Mutating a helical minibinder against an Acidobacteriota lipocalin

The target was a lipocalin/cytosolic fatty-acid binding domain-containing protein from an Acidobacteriota bacterium.

Target sequence, possibly one domain of the full protein: MRSALFLLFCWTALSAAERSTAPLRTVESFDPARYAGRWYEIARLPNKFQTACAGDVQVRYSLLDDGRLSVYNECREADGDLRSVQGVARRADPDEPASQLEVRFAPAWLSFLPVVWADYQVIDLAPDYSWAAVGEPTRRYFWLLSRAPRLDEGTLKGILQRAEAQGYDLSGLIRTPQKGMETAADGE

Starting sequence of the 63-residue minibinder: DAKELQQFLNQMEWMFQRFDDEKEKNPKNEKLRKLLEKVKKELQKIYKEFYPLYKKMKKEEQQ

Predicted starting complex, target first:
């Protein structure tokens, strides 16, 4: 039993590592000024940073004079309190598409440390900037964002299928509760 | 105030996740892994000292 369990874990780990090393395709054209504004999180893969978020997850991006984006994340905790964090996003590499960013929420005086910058890659984007899919090369993080607190299910399904075609395992995806999504569903 | 302390604590939580991710990206770099674990443990001590203060300040601001 111990030997068989070890072999199974090794095989699974090798398969995951192979998928996580392939580069993600990111959108070729990306305008930070059009990307600015409020976004609602429609879905995400689970992560330790958002475990306290019960719903109403949203982010606001503002274009800064130097071309970076200020980042304001907010969510509602189970007790109704608002949880927030402020950070900044920048292009990861001037020789790569502008859709390949990195984000920092750590205090600004730690910005010199590479470890505090997380990959933020726009892998899918509506032509009118009404929704966006965000990932990173290890495929452990994924966010689906929309200008509205809900997204058409056909559109959502297509986005998820394209992400899965790039090696994402979305079986654990969380559909984020949003105020207004429930109201629209009830208002048929 | 409580909002500023909330921001600080949330930044720490995000950094803990960043340290864990970096360790996983560099599994063979024992020096880096040990450094990140040491820093994370010290930051966790600070977090545990400030979290009750945050809860107290939030309660006082709601009065």
């Amino acid at each position: 039993m111990r030997s068989a369990l070890f072999l199974l874990f090794c095989w699974t780990a090798l398969s995951a590592a192979e998928r996580s090393t392939a580069p993600l395709r990111t959108v070729e054209s990306f305008d930070p000024a059009r990307y600015a504004g409020r976004w609602y999180e429609i879905a995400r893969l689970p992560n330790k940073f958002q475990t306290a978020c019960a719903g109403d997850v949203q982010v606001r991006y503002s274009l800064l004079d130097d071309g970076r984006l200020s980042v304001y994340n907010e969510c509602r905790e189970a007790d109704g309190d608002l949880r927030s964090v402020q950070g900044v996003a920048r292009r990861a590499d001037p020789d790569e598409p502008a859709s390949q960013l990195e984000v920092r929420f750590a205090p600004a005086w730690l910005s010199f440390l590479p470890v505090v910058w997380a990959d933020y890659q726009v892998i899918d984007l509506a032509p009118d900037y009404s929704w966006a899919a965000v990932g990173e090369p290890t495929r452990r993080y994924f966010w689906l964002l929309s200008r509205a607190p809900r997204l058409d299910e056909g559109t959502l399904k297509g986005i998820l299928q394209r992400a899965e075609a790039q090696g994402y395992d979305l079986s654990g995806l969380i559909r984020t509760p949003q105020k207004g999504m429930e109201t629209a569903a009830d208002g048929e | 105030d409580a909002k500023e302390l909330q921001q600080f604590l949330n930044q720490m939580e995000w950094m803990f996740q960043r340290f864990d991710d970096e360790k996983e990206k560099n599994p063979k770099n024992e020096k880096l892994r040990k450094l990140l674990e040491k820093v994370k443990k010290e930051l966790q001590k600070i977090y545990k000292e400030f979290y009750p203060l945050y809860k107290k300040m939030k309660k006082e601001e709601q009065q």

The site on the target included a strand running from D81 to Q86, a largely hydrophobic patch around F49, F105, A106, L110, V115, V116 and A118, and loops bearing K48, R140 and Y141. The binder met it mainly through its first helix. All structures and binding effects described here were computed, and none was measured in an experiment.

Each round mutated the best design so far, called the template, and was compared with it.

Round 1 tried Q7L, which was predicted to be deleterious. Binder Q7, in the first helix, had rested against target V85 and hydrogen bonded to the backbone of Q86. Leucine touched S84 instead, and a salt bridge from binder D20 to target K48 also disappeared. A leucine side chain cannot hydrogen bond, which probably made it a poorer partner for exposed strand backbone.

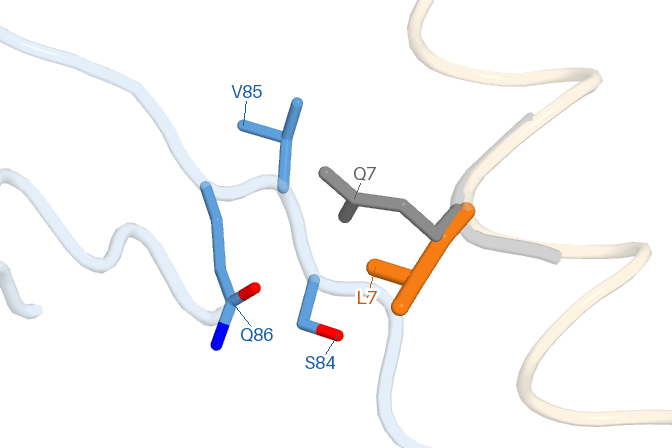
Q7L beside target S84, V85 and Q86, with the old side chain in gray, the new one in orange and target residues in blue. Throughout, dashed lines are the polar contacts of just the one model drawn; only those that persist from model to model count as bonds in the text.

In round 2, Q6S was predicted to be neutral and was not kept. Serine gave up the glutamine's hydrogen bond to the backbone of target L82 and found no lasting contact of its own. That bond apparently mattered little in this template.

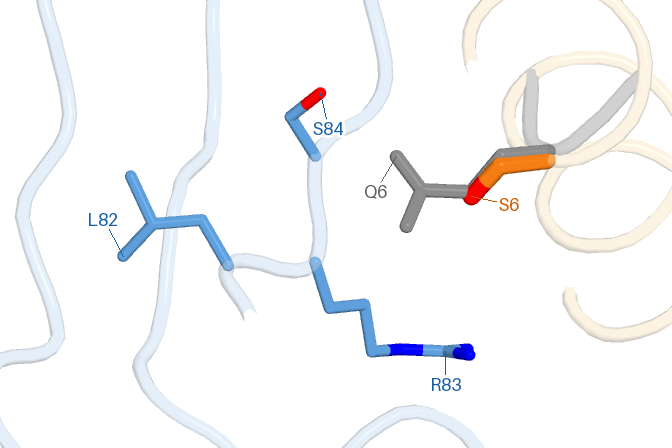
Q6S with target L82, R83 and S84.

D20K, in round 3, scored below the template. The aspartate had formed a salt bridge with target K48, whereas lysine put a positive charge beside it. Repulsion in place of attraction was the likely cause, and binder W14, Q17 and E24 lost some packing too.

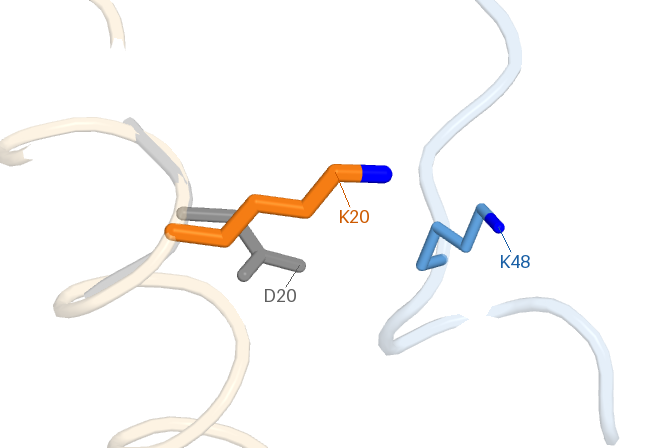
D20K next to target K48.

Round 4 combined E22L+Q62L and came out behind in the prediction. Binder position 22 lay against target V115 as either residue, while position 62, at the end of the second helix, lost only a glancing touch with target D81. These contacts did not explain the loss, and neither mutation could be singled out.

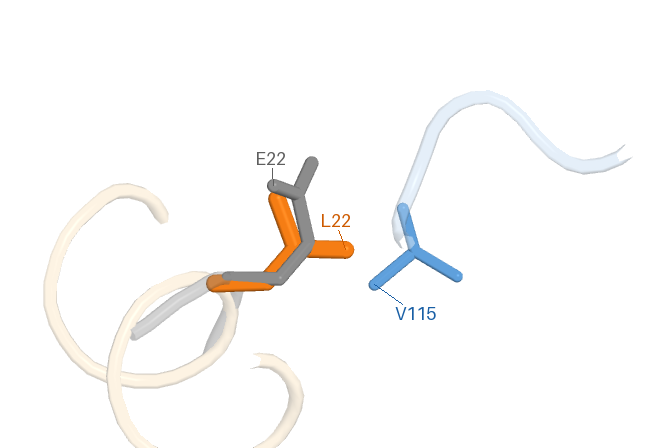
E22L beside target V115.

Round 5 brought D21W, a predicted loss. Binder D21 had hydrogen bonded to target Y141. Tryptophan lay against Y141 and T138 without that bond, and binder Q17 and E24 lost packing on the same loop. A small polar side chain seemed to suit this spot better than a bulky ring.

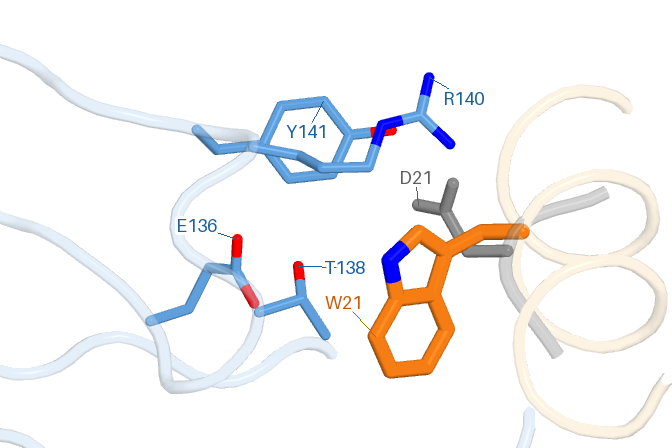
D21W among target E136, T138, R140 and Y141.

In round 6, N10V was predicted to be beneficial and became the template. The asparagine had hydrogen bonded to target R83 and the backbone of S84. Valine gave up those bonds, stayed against R83 and V85, and reached F49, while binder Q6 took over the S84 backbone. The trade plausibly worked because it added hydrophobic contact while a neighbor kept the strand satisfied.

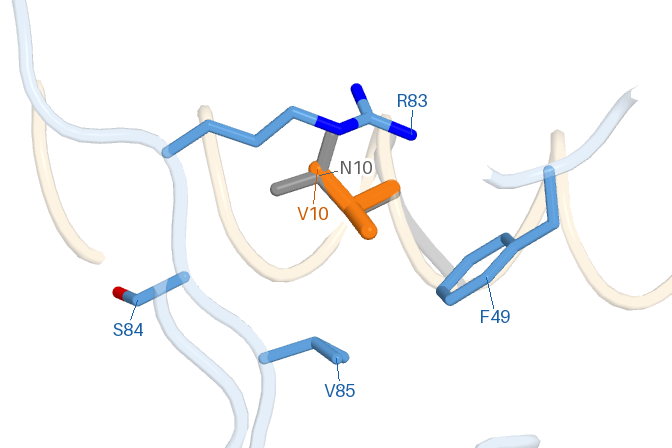
N10V with target F49, R83, S84 and V85.

Round 7 tried Q17M, which came out ahead in the prediction and joined N10V in the template. Binder Q17 had been touching target K48 and hydrogen bonding to Y141. Methionine settled against F49 and Y141, and binder W14 exchanged packing on target V116 for a hydrogen bond to its backbone. A flexible nonpolar chain was probably a better match for the aromatic rings.

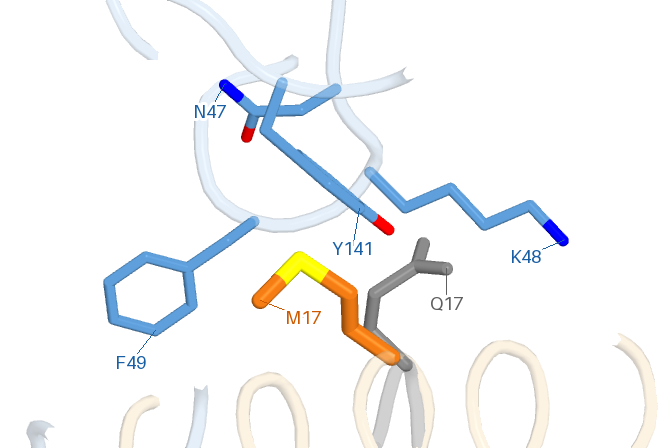
Q17M among target N47, K48, F49 and Y141.

W14F, in round 8, scored below the new template. Binder W14 sat in the middle of the hydrophobic patch. Phenylalanine kept contact with target F49, R104, F105 and A118, but lost A106 and, having no ring NH, the bond to the V116 backbone. Those losses may have contributed, with nothing gained to offset them.

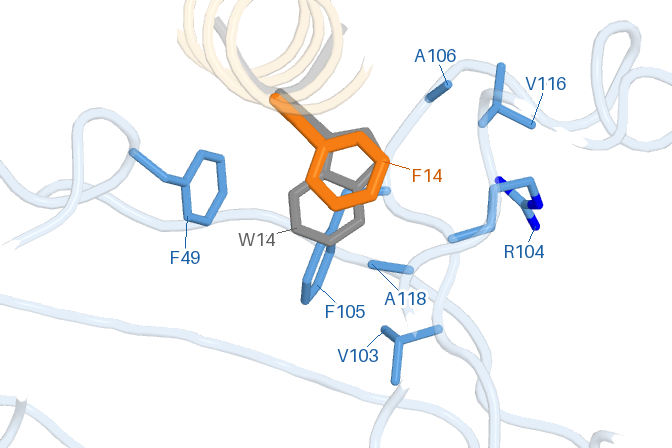
W14F surrounded by target F49, R104, F105, A106, V116 and A118.

Round 9 tested Q6T, which was predicted to be deleterious. By now binder Q6 bonded to the backbone of target L82 and S84 and leaned on R83. Threonine held none of these, although the second helix picked up hydrogen bonds. Since serine had been tolerated earlier, Q6 may have become more important after N10V, or the branched threonine may have suited the helix less well.

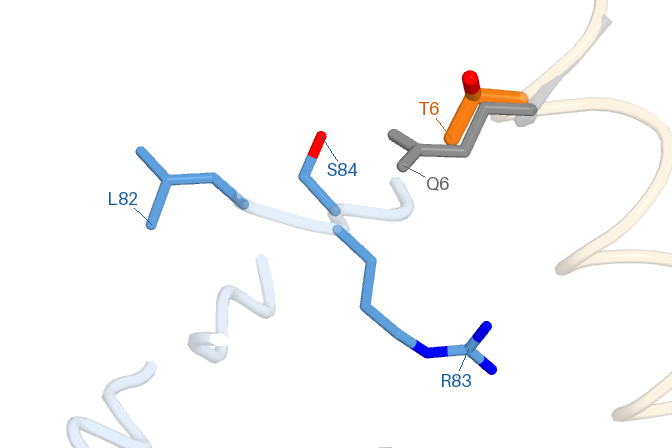
Q6T with target L82, R83 and S84.

In round 10, F19L scored level with the template and was not adopted. Leucine only grazed target V115, where the phenylalanine had packed, but binder R18 gained contact with V115 and binder M15 with V116. The neighbors may have made up the difference.

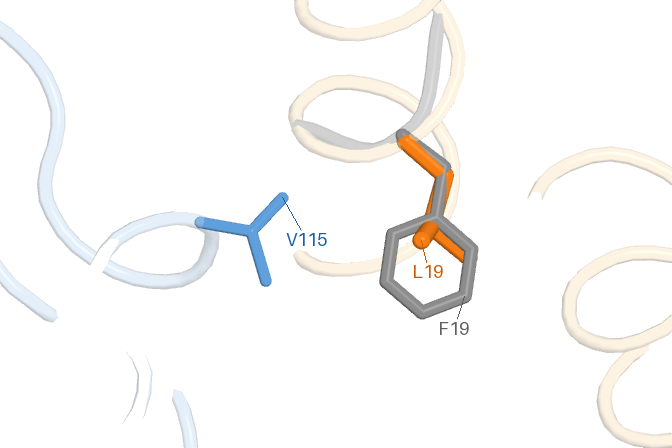
F19L beside target V115.

Round 11's D21G was a predicted loss. In this template the aspartate made a salt bridge with target R140 as well as its hydrogen bond to Y141, and glycine removed both. Glycine also tends to destabilize helices, but with tryptophan having lost too, the aspartate's polar contacts looked like the common factor.

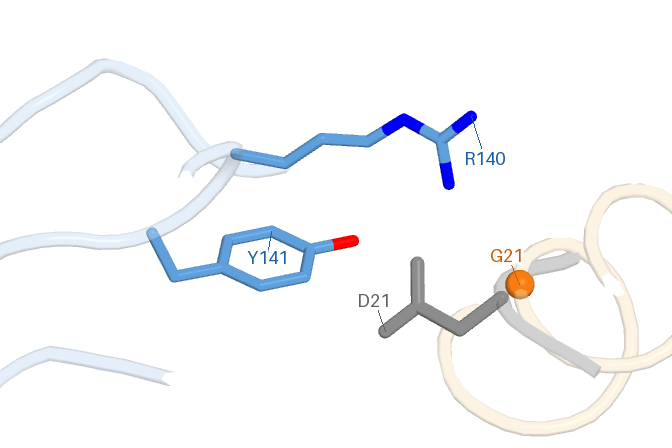
D21G with target R140 and Y141.

R18W, in round 12, scored far below the template. Binder R18 had hydrogen bonded to the backbone of target V115 and W117. Tryptophan kept the V115 bond and reached F49, but let go of W117. Elsewhere, binder Q7 lost its bond to target Q86 and binder V10 lost F49, suggesting that the rigid ring disturbed how the helix sat.

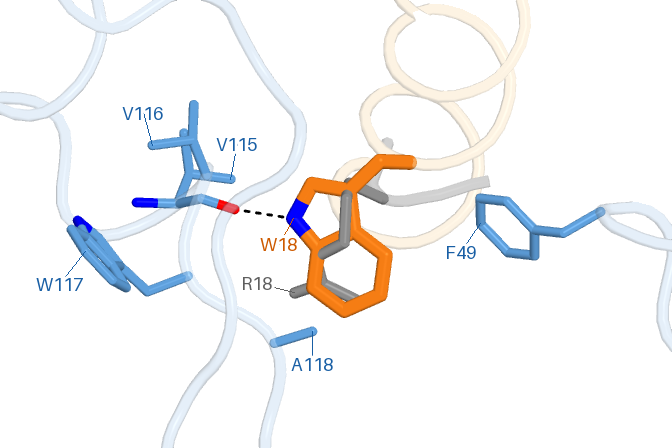
R18W among target F49, V115, V116, W117 and A118.

Round 13 tried M15R, a large predicted loss. The methionine had rested on target A106 and L110. The arginine variant could not be placed reliably on the target, so there were no new contacts to interpret. Forcing a charge against that nonpolar surface was a plausible cause.

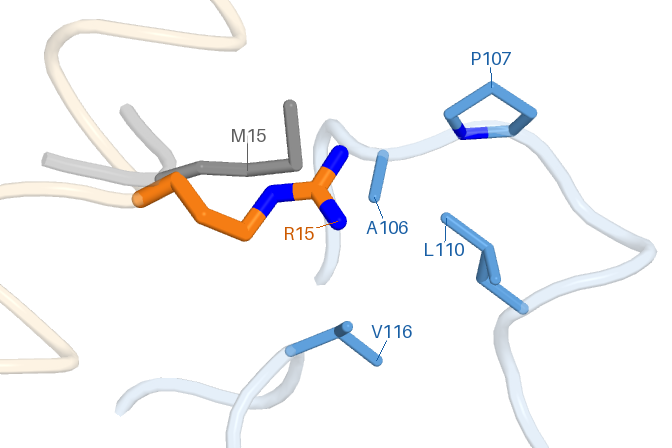
M15R with target A106, P107, L110 and V116.

In round 14, E24S was predicted to be neutral, leaving the template unchanged. Binder E24 had only brushed target R140 in this template, and serine hydrogen bonded to it. Either polar side chain seemed acceptable at this edge of the site.

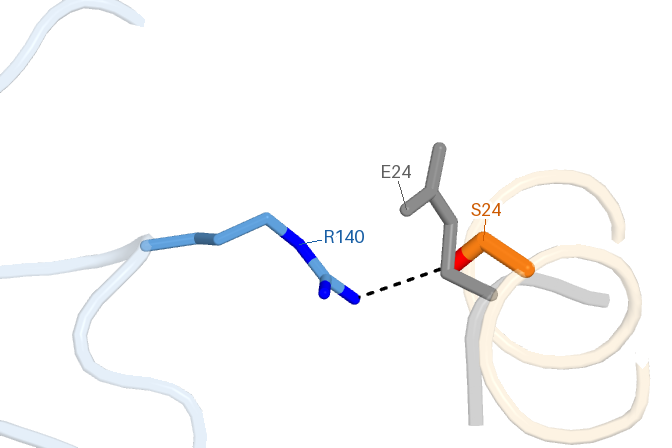
E24S next to target R140.

Q62M, in round 15, also made no real difference to the prediction and was dropped. Methionine replaced a hydrogen bond to target D81 with a faint touch. So near the binder's end, that bond was probably worth little.

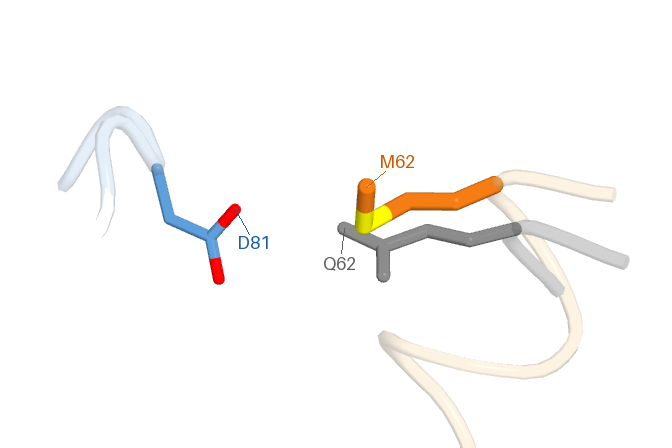
Q62M next to target D81.

Round 16 paired V10A+W14F and came out behind in the prediction. Alanine kept target V85 but no longer reached F49 or R83. Phenylalanine stayed in the hydrophobic patch without the backbone bond to V116. Because W14F had already lost alone, the cost of shrinking binder position 10 remained uncertain.

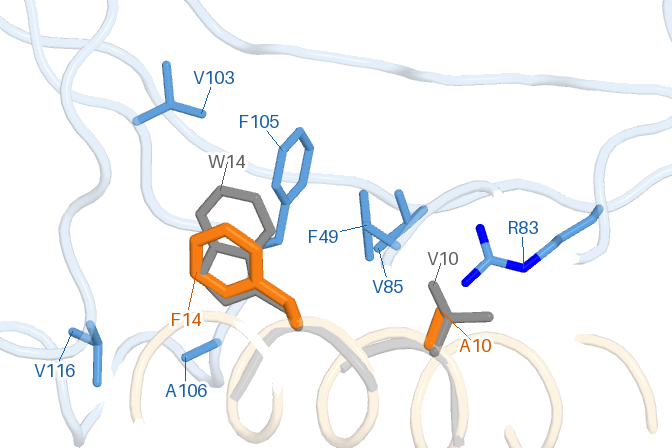
V10A+W14F with target F49, R83, V85, F105, A106 and V116.

Round 17 paired W14F+K25D, a predicted gain, and both mutations entered the template. Binder K25 had barely reached target D119 and T138, whereas aspartate formed a salt bridge with R140. Binder F14 again lacked the backbone bond but packed across the patch, including target A106 and V116. As W14F alone had scored below the same template, K25D was the likely source of the gain, presumably by putting a negative charge near R140. It was never tried with W14 in place.

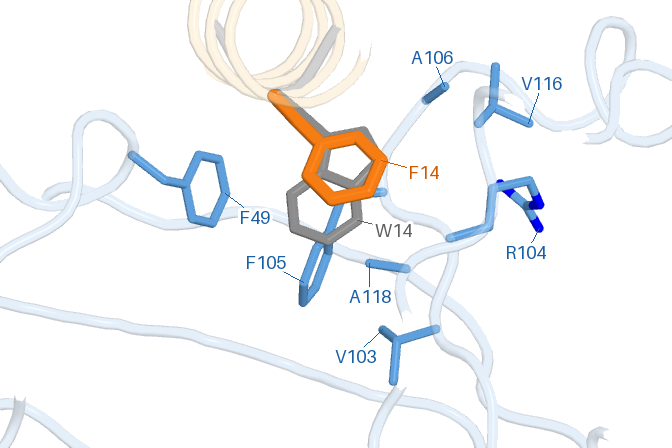
W14F surrounded by target F49, R104, F105, A106, V116 and A118.

In round 18, D1S+F19H came out far behind in the prediction. Binder position 1 had no stable target contact before or after. Histidine lost the packing of F19 against target V115, and binder E24 stopped packing on target R140. Leucine had been tolerated with little V115 contact, so histidine's polarity may have been the trouble, though an effect of D1S could not be excluded.

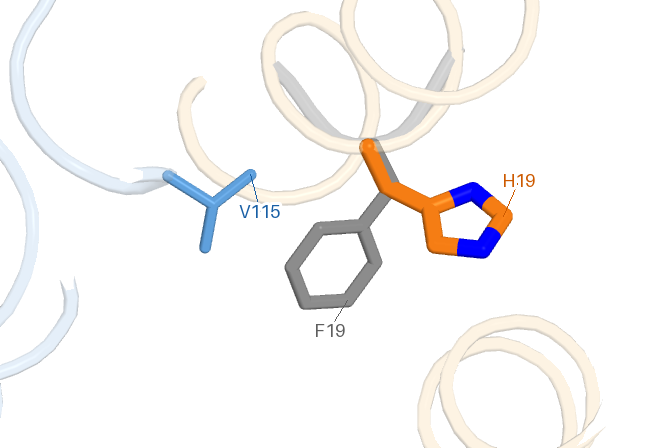
F19H beside target V115.

The best design was the round 17 template, carrying N10V+W14F+Q17M+K25D. It scored far above the starting design, and its interface was predicted with confidence.

Final sequence: DAKELQQFLVQMEFMFMRFDDEKEDNPKNEKLRKLLEKVKKELQKIYKEFYPLYKKMKKEEQQ

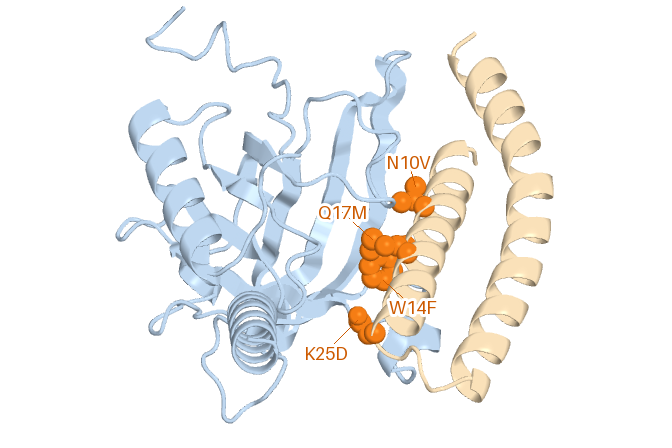
The final complex, with the target in pale blue, the binder in pale orange and the side chains of N10V, W14F, Q17M and K25D as orange spheres.

Overall, the predictions favored a first helix with a nonpolar center: binder V10 and M17 against target F49, an aromatic residue at 14 in the hydrophobic patch, and M15 on target A106 and L110. Tryptophan beat phenylalanine at 14 in the only direct comparison, and either phenylalanine or leucine served at 19, near target V115. Around that center they favored long hydrogen-bonding side chains, binder Q6, Q7 and R18, to meet the target's backbone, and acidic residues at 20, 21 and 25 facing target K48 and R140. Binder positions 24 and 62 each tolerated a substitution. The predictions argued against positive charge at 15 or 20, tryptophan at 18 or 21, stripping the polar groups from 7 or 21, threonine at 6 and, less certainly, a polar residue at 19.